# Nanobody substitutions against a universal stress protein

The target is a universal stress protein from a candidate division WOR-3 bacterium.

Target sequence: MIQRILLAINDPTRFRTIARWTIELAASCSAHLLVVYFLPDGNLMANISQTELKNKKIRKNSSQEEIAWQVLYHIEDEAFEQNVRISLIIETGEQFERLKELCNSYQIDLLVVSAESSQNVEKLIQYSPKPVIFFKSDKEV

Starting nanobody, numbered sequentially along the chain: DVQLQASGGGSVQAGGSLRLSCVASQNIYNFPQMGWYRQVPGSQRERVALILRWMPGYAGSVEGRFTISRDNAKNSIYLQMNNLKPEDSAVYYCRADSYRSYWGQGTQVTVSS

Predicted complex (target, then binder):
């Protein structure tokens, strides 16, 4: 049975569609949702002007951590509205290795990642320690 | 602002035990995650144990030997370290995360063979 689902997020401009879909999946399975946001290396967030235009709440000088938590709390609010139990995680480092560690540390049954924005998609296809869904939609927001 | 006060380090022979404490200056229910990290000179800090609102998780190298716990009434988390090994020697830091990361002062753990 699927009791624990791990959703991986690393793009503050492309998280809403995959998060909503995953929350609905968790609700259908009566599963606990864990969401991990992977912080980028030190220069990625400096170039996200589209985030300011698309999300009018993100301040021009917001730190990468502040943006990550804004995303995570947004997802938490949606999970609460659907009565899905959720846990929030911030991570750094190499995504594939950290996902392996999280899957073991929290006995994850199913991993959900974005087909378009996840790093190391080929490694996950070949070596994921758990069943994995690569999420893709026509327009991911 | 958030202040974290770590304590409980010391010297112990291999096979011994220590208990680390970390007291937060505010209600620890406010932190989606809190945990313990350790660092030896010349290396990056590594995660040892992380407690989420609902469950703990551990690095593989300490699983079965270390236990993280929380006491909400005392705004504290703890790390019970059993069967200590020389490779566990490090400075241990507590961390709490909400809108940013907050770090405590380090506490030294030294394990002699």
């Amino acid at each position: 049975m699927i009791q624990r689902i791990l959703l991986a997020i690393n793009d503050p401009t492309r998280f809403r569609t995959i998060a909503r879909w995953t929350i609905e999946l968790a609700a259908s399975c009566s599963a606990h949702l864990l969401v991990v946001y992977f912080l980028p290396d030190g220069n990625l967030m400096a170039n996200i002007s589209q985030t300011e235009l698309k999300n009018k709440k993100i301040r021009k000088n917001s730190s990468q951590e502040e943006i990550a938590w804004q995303v995570l709390y947004h997802i938490e609010d949606e999970a609460f509205e659907q009565n899905v139990r959720i846990s929030l995680i911030i991570e750094t480092g190499e995504q594939f290795e950290r996902l392996k560690e999280l899957c073991n540390s929290y006995q994850i049954d199913l991993l959900v990642v974005s087909a378009e924005s996840s790093q190391n998609v080929e490694k996950l296809i070949q070596y994921s320690p758990k069943p994995v869904i690569f999420f893709k939609s026509d327009k991911e927001v | 602002d958030v202040q974290l006060q770590a304590s409980g380090g010391g010297s112990v022979q291999a096979g011994g035990s220590l208990r680390l404490s970390c007291v937060a200056s505010q209600n620890i229910y406010n932190f989606p995650q809190m945990g313990w990290y350790r660092q030896v000179p010349g290396s990056q800090r590594e995660r040892v144990a992380l407690i989420l609102r609902w469950m703990p998780g551990y690095a593989g190298s300490v699983e079965g030997r270390f236990t993280i716990s929380r006491d909400n009434a005392k705004n504290s988390i703890y790390l019970q370290m059993n069967n200590l090994k020389p490779e566990d020697s490090a400075v241990y830091y507590c961390r709490a995360d909400s809108y940013r990361s907050y770090w405590g002062q380090g506490t030294q753990v030294t394990v002699s063979s």

Every structure and effect on binding described here is computed, not measured in an experiment.

## Round 1: P32V

Does P32V give the binder better predicted affinity than the starting design has?

Result: No, far poorer. In CDR1, Pro32 nestles against the target's Trp69, Tyr73 and Leu88, whereas the valine variant has no reliable pose. Both side chains are nonpolar, so proline's ring shape or its restraint on the backbone may be what matters. The starting design remains the current lead.

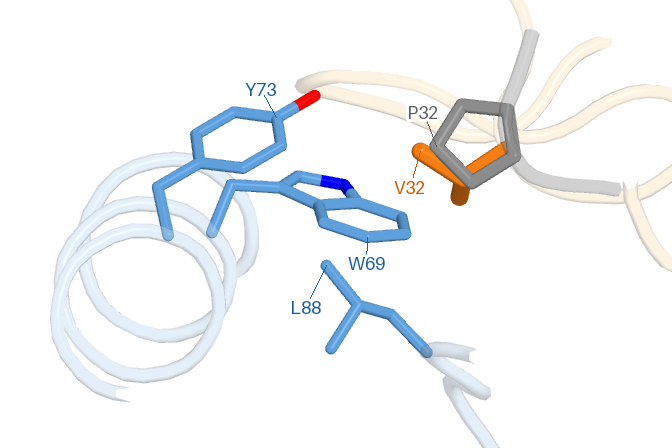
P32V beside target Trp69, Tyr73 and Leu88, with the old side chain gray, the new one orange and target residues blue. Each close-up shows one of several predicted models, with close polar atoms joined by dashes; the description keeps to bonds found in a majority of the models.

## Round 2: G57Q

How is predicted binding affected by G57Q?

Result: Negatively, so the lead stays. Gly57 in CDR2 only grazes the target's helical Ser105 and Tyr106, and with glutamine the binder cannot be placed with confidence. A long side chain may be hard to fit here.

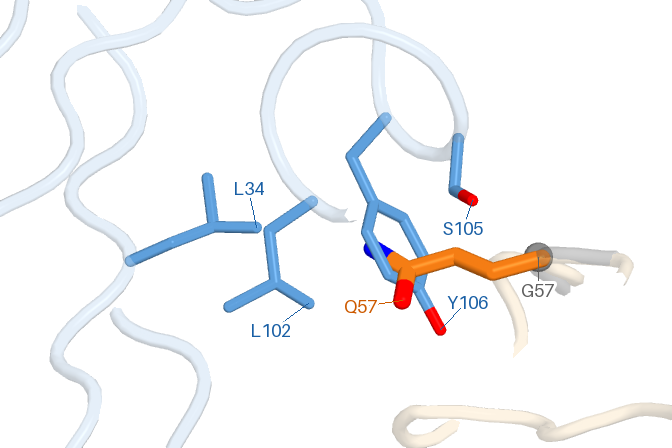
G57Q laid onto the earlier pose, with target Leu34, Leu102, Ser105 and Tyr106.

## Round 3: G57E

Is G57E predicted to be affinity-enhancing, affinity-reducing or neutral?

Result: Strongly affinity-reducing, and it is dropped. The light contact with target Ser105 and Tyr106 again gives way to an uncertain pose. Glutamate resembles glutamine in size but adds negative charge, which may sit badly near the target's Glu91 and Glu101.

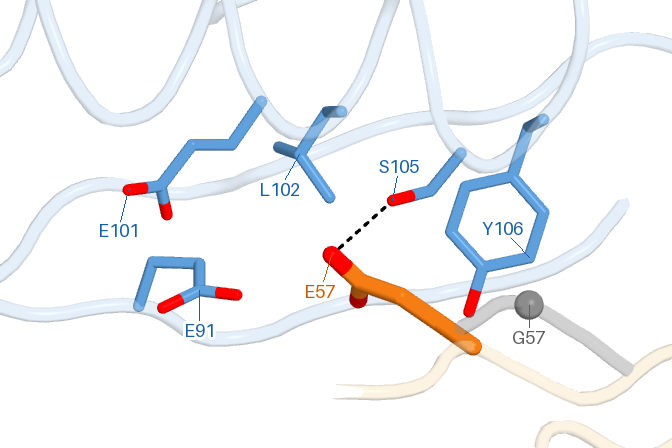
G57E with target Glu91, Glu101, Ser105 and Tyr106.

## Round 4: L52Y/G57D/S98D

Does L52Y/G57D/S98D cost any predicted binding?

Result: Yes, a great deal, and the lead is unchanged. In the lead, Leu52 in CDR2 lies against target Ser87, Ile89 and Tyr106, Gly57 skims the neighboring helix, and Ser98 in CDR3 hydrogen-bonds to target Trp69 and Tyr73. The variant has no dependable pose. Extra bulk or either new negative charge could be responsible.

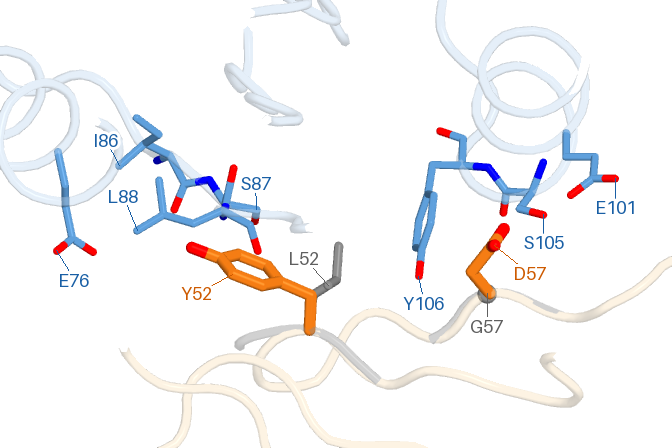
L52Y and G57D laid onto the earlier pose, with target Ser87, Glu101, Ser105 and Tyr106.

## Round 5: P32S/L50K/Y99N

Does P32S/L50K/Y99N send predicted binding up, down or leave it flat?

Result: Sharply down, so none is kept. The binder's Pro32 and CDR3 Tyr99 both rest on target Trp69 and Tyr73, while the backbone of Leu50 in CDR2 hydrogen-bonds to target Tyr106. No convincing complex emerges once they are replaced. Stripping rings from the aromatic patch is a plausible cause, though the lysine could also contribute.

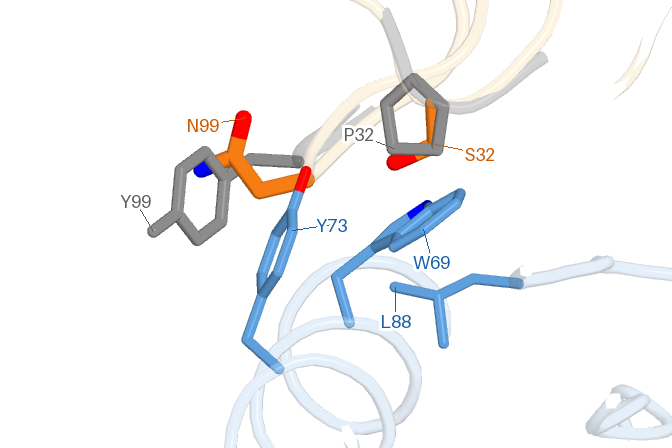
Y99N and P32S laid onto the earlier pose, with target Trp69, Tyr73 and Leu88.

## Round 6: Y99R

Does Y99R give better predicted affinity than the current lead has?

Result: Yes, better, and it becomes the lead. Tyr99 lies against target Trp69 and Tyr73, while Arg99 merely brushes Glu65, Glu66 and Trp69. Hydrogen bonds from binder Trp54 to the target's Ile86 backbone and from binder Ser98 to target Tyr73 disappear. These contacts do not explain the gain, although a positive charge may suit the nearby glutamates.

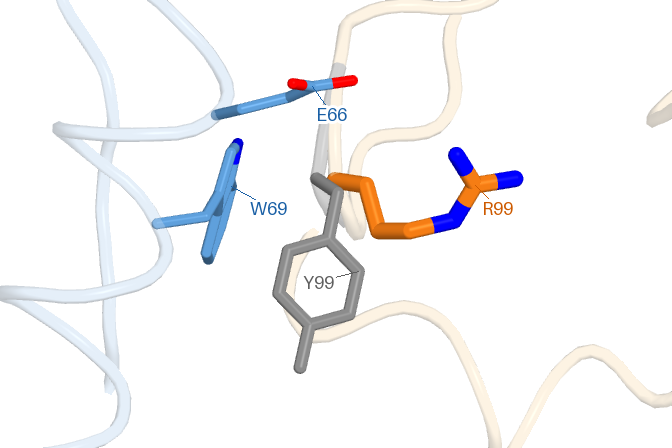
Y99R with target Glu66 and Trp69, the old binder laid onto the new pose.

## Round 7: L50G/R100N/S101N

What does L50G/R100N/S101N do to predicted binding?

Result: It weakens it greatly, and the Y99R design stays ahead. In the lead, Leu50 makes its backbone hydrogen bond to target Tyr106. In CDR3, Arg100 lightly meets target Glu65, Glu66 and Trp69, and Ser101 just reaches Glu65. The variant's placement is uncertain. Glycine may loosen CDR2, or losing arginine may weaken attraction to the acidic helix.

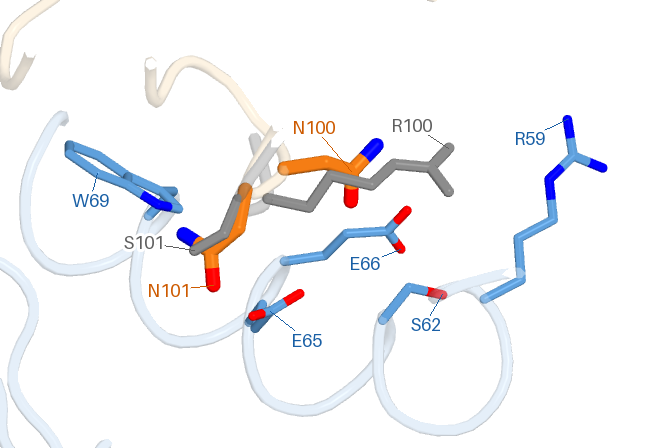
R100N and S101N laid onto the earlier pose, with target Glu65, Glu66 and Trp69.

## Round 8: N30L/R53I/Y58L

Would you class N30L/R53I/Y58L as enhancing, reducing or neutral for predicted affinity?

Result: Strongly reducing, and the set is discarded. Asn30 in CDR1 grazes target Tyr73. In CDR2, Arg53 grazes target Glu76 and the Tyr58 backbone hydrogen-bonds to target Ser105. With aliphatic side chains at all three positions, no trustworthy pose is found. Polar groups may suit these sites better, but no single substitution can be blamed.

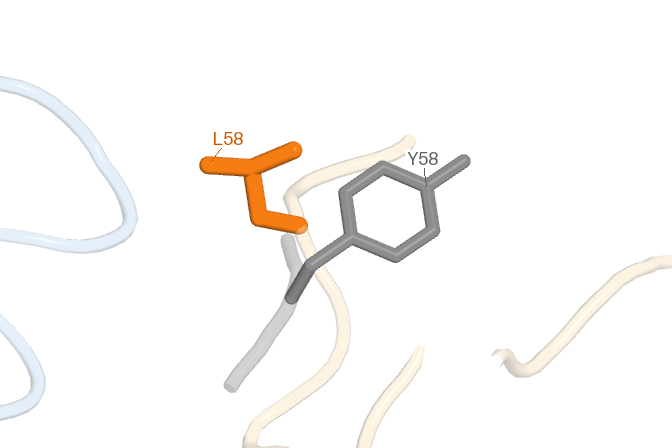
Y58L, with no target residue close enough to be drawn.

## Round 9: L52I/D97E/R100K

Is any predicted binding lost with L52I/D97E/R100K?

Result: Yes, binding is lost, and the lead stands. The binder's Ile52 keeps leucine's contact with target Tyr106 but loses Ser87 and Ile89. In CDR3, Asp97 leans on target Trp69, whereas Glu97 approaches the like-charged Glu76. Lys100 grazes target Tyr73 instead of arginine's Glu65, Glu66 and Trp69.

The pose shifts, giving binder Gly60 a backbone hydrogen bond to target Glu101. However, binder Pro32 leaves Trp69 and Tyr73, and Gln33 in CDR1 loses its hydrogen bond to the target's Ile90 backbone. Even conservative substitutions can together dislodge contacts elsewhere.

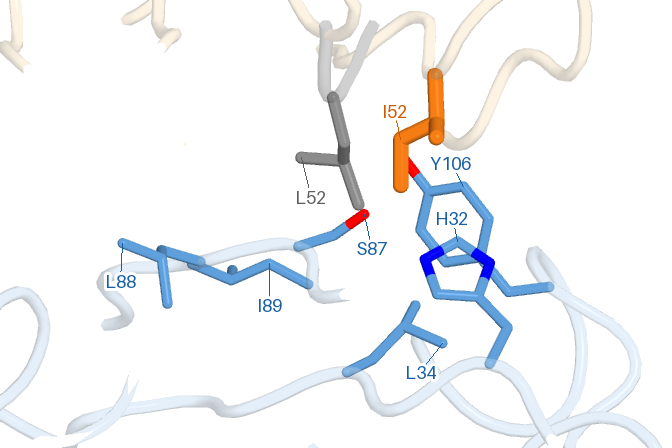
L52I with target Ser87, Ile89 and Tyr106.

## Round 10: G57S

Up, down or flat: where does G57S take predicted binding?

Result: Far down, leaving the lead as it is. Glycine's slight contact with target Ser105 and Tyr106 is replaced by an unreliable pose. Serine is small and uncharged, so bulk and charge cannot be the whole story here. This version of CDR2 may need glycine's backbone freedom.

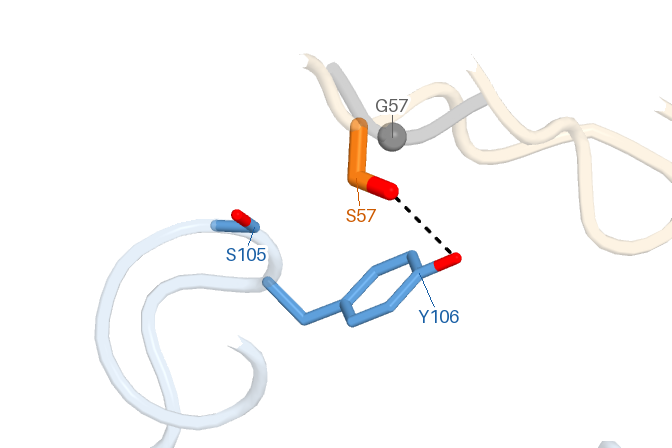
G57S with target Ser105 and Tyr106.

## Round 11: Q33Y/M55T/S98W

Is Q33Y/M55T/S98W predicted to bind better than the current lead?

Result: No, worse, and it is set aside. The binder adopts a different pose, with Tyr33 against target Trp69 in place of glutamine's hydrogen bond to the Ile90 backbone. Met55 in CDR2 reaches target Arg4, His32, Leu34 and Tyr106, but the shorter threonine makes no lasting contact. The backbone hydrogen bond from binder position 98 moves from target Tyr73 to Trp69. The added aromatics apparently fail to make up for the lost contacts with the target's strands.

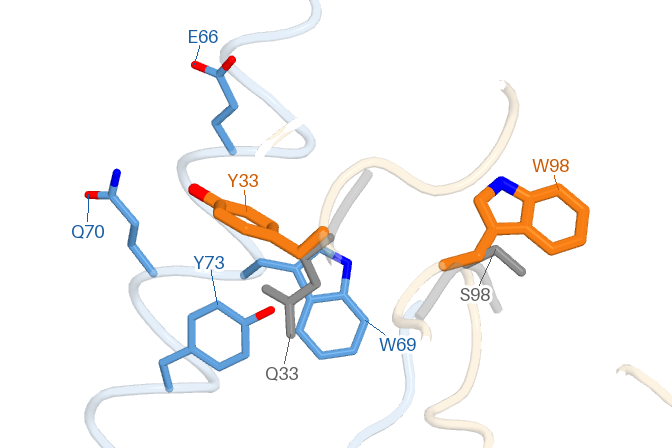
Q33Y and S98W with target Trp69 and Tyr73, the old binder laid onto the new pose.

## Round 12: W54Y/P56S/G57S

How does predicted binding respond to W54Y/P56S/G57S?

Result: Positively, and all three join Y99R in the new lead. In CDR2, Trp54 rests on target His32, whereas Tyr54 lies against Arg85 and Ile86 and makes a backbone hydrogen bond to Ser87. Ser56, like the proline, only skims target Ser105 and Tyr106. Ser57 now presses against both and hydrogen-bonds to Tyr106.

As the pose shifts, binder Trp103 gains contact with target Ile48. Hydrogen bonds from binder Arg47 and Tyr58 to target Ser105, and from binder Leu50 to target Tyr106, are lost. G57S alone fares badly, so its effect depends on its neighbors. Perhaps removing the adjacent proline lets the loop accommodate serine.

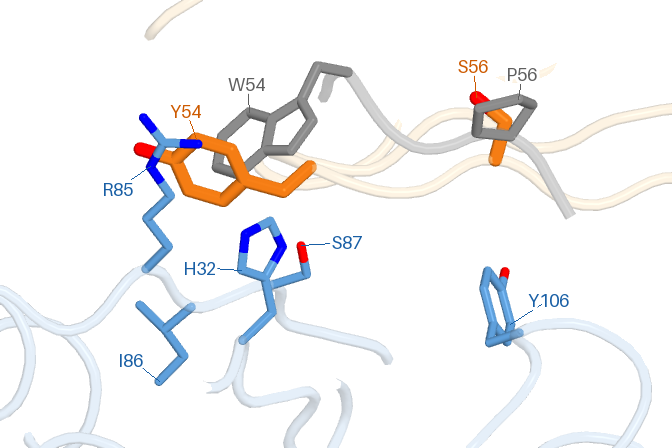
W54Y and P56S with target His32, Arg85, Ile86, Ser87 and Tyr106.

## Round 13: L50F/S98A/Y102D

Does L50F/S98A/Y102D enhance predicted affinity, reduce it or leave it alone?

Result: It reduces it greatly and is not carried forward. The lead's Leu50 now sits against target Ile89, its Ser98 backbone hydrogen-bonds to target Trp69, and its CDR3 Tyr102 brushes target Asn55. The variant yields no credible pose. Alanine could keep a backbone bond, so crowding by phenylalanine or the new charge may matter more, but this is untested.

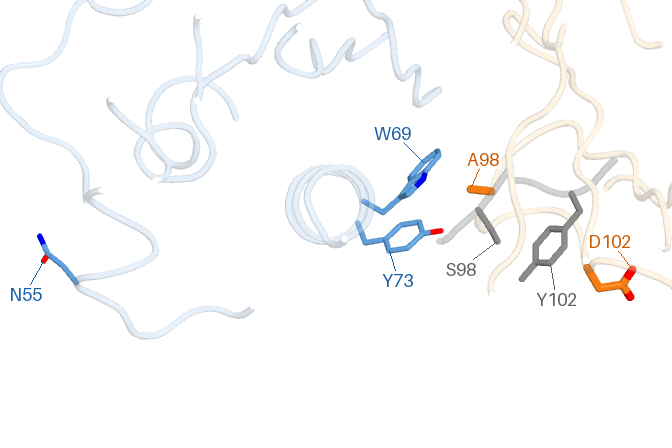
S98A and Y102D with target Asn55, Trp69 and Tyr73.

## Round 14: P32F

Does P32F carry a cost in predicted binding?

Result: Yes, a large one, so proline stays. Pro32 still fits against target Trp69, Tyr73 and Leu88, while the phenylalanine variant cannot be docked reliably. Neither valine nor a large aromatic ring replaces it, suggesting that shape and loop rigidity count for more than hydrophobicity.

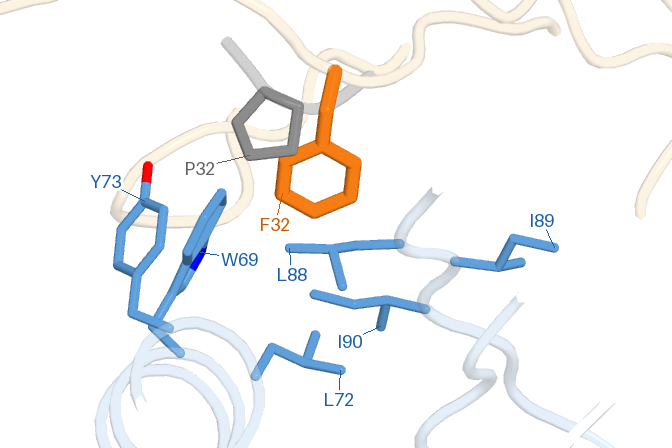
P32F with target Trp69, Tyr73, Leu88 and Ile90.

## Round 15: R99A

Is predicted binding up, down or flat with R99A?

Result: Steeply down, and the lead keeps arginine. Arg99 makes only glancing contact with target Glu66, Trp69, Gln70 and Tyr73, yet alanine leaves the pose in doubt. Since tyrosine also supports a pose in the starting design, reach may matter here as well as charge.

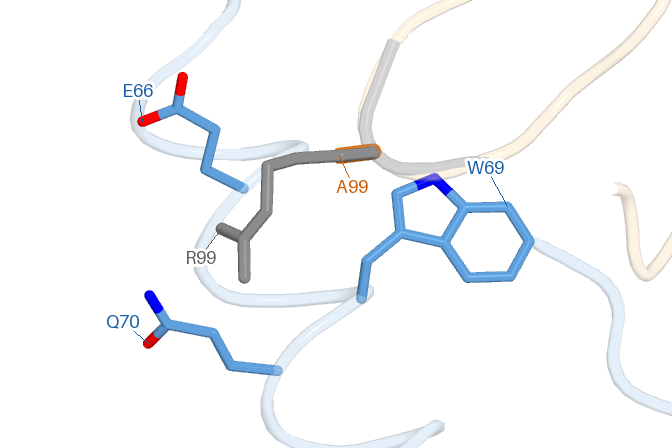
R99A laid onto the earlier pose, with target Glu66, Trp69 and Gln70.

## Round 16: S56T/D97E/S98G

Does S56T/D97E/S98G improve on the current lead's predicted affinity?

Result: Yes, and all three are kept. The binder's Thr56 grazes target Ser105 and Tyr106 as serine does, and Gly98 retains the backbone hydrogen bond to target Trp69. Glu97 trades aspartate's faint contact with Trp69 for proximity to the target's like-charged Glu65.

The pose shifts, binder Arg99 gains a backbone hydrogen bond to target Tyr73, and binder Arg100 moves away from the like-charged target Arg59. Glycine may help CDR3 settle, but no substitution is isolated, and D97E also appears in the weaker variant of round 9.

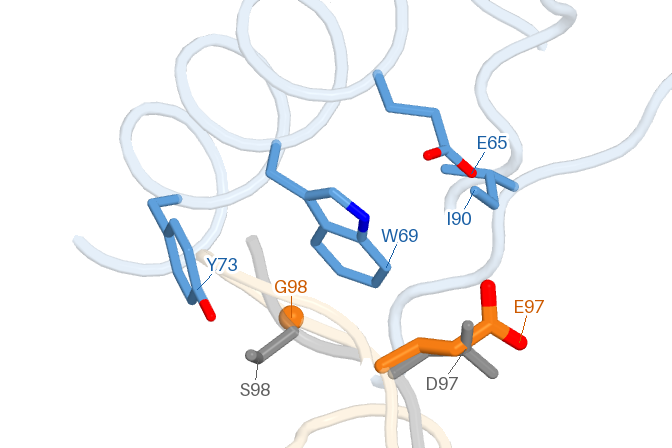
S98G and D97E with target Glu65, Trp69, Tyr73 and Ile90.

## What the target wants from a binder

The best design carries W54Y/P56T/G57S/D97E/S98G/Y99R. It has a confidently modelled interface and is predicted to bind far better than the starting nanobody.

Final sequence: DVQLQASGGGSVQAGGSLRLSCVASQNIYNFPQMGWYRQVPGSQRERVALILRYMTSYAGSVEGRFTISRDNAKNSIYLQMNNLKPEDSAVYYCRAEGRRSYWGQGTQVTVSS

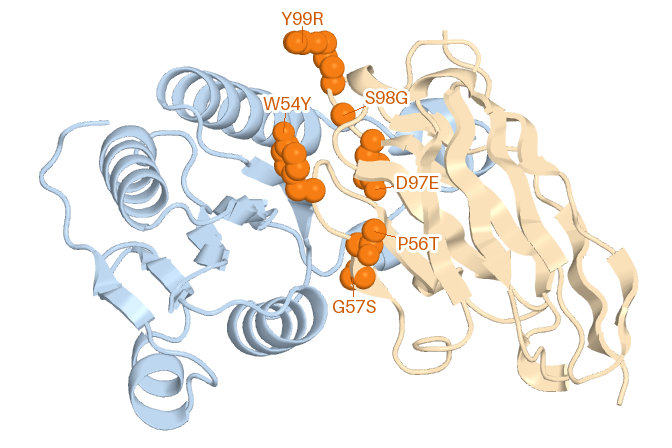
The final complex, with the target pale blue, the binder pale orange and side chains that differ from the start as orange spheres.

At the target's Trp69 and Tyr73, the predictions favor a compact proline at binder position 32, backbone hydrogen bonds from Gly98 and Arg99, and a long, preferably positive side chain at 99. Nearby, the binder's Ser101 backbone bonds to target Asn61.

Along the target's strands and Tyr106, they favor keeping the binder's Gln33 to hydrogen-bond with the Ile90 backbone, nonpolar Leu52 against Ile89 and Tyr106, and flexible Met55 against Arg4, Leu34 and Tyr106. Binder Tyr54 covers target Arg85 and Ile86, and binder Ser57 hydrogen-bonds to Tyr106. The binder's framework Arg47 and CDR2 Arg53 form salt bridges with target Glu91 and Glu76, respectively. Most of these roles are inferred from contacts and combined substitutions.

The predictions argue against replacing the binder's Pro32, trimming Arg99 to alanine, or putting glutamine, glutamate or serine at 57 while the rest of CDR2 is unchanged. Serine is favored there only alongside the changes at 54 and 56.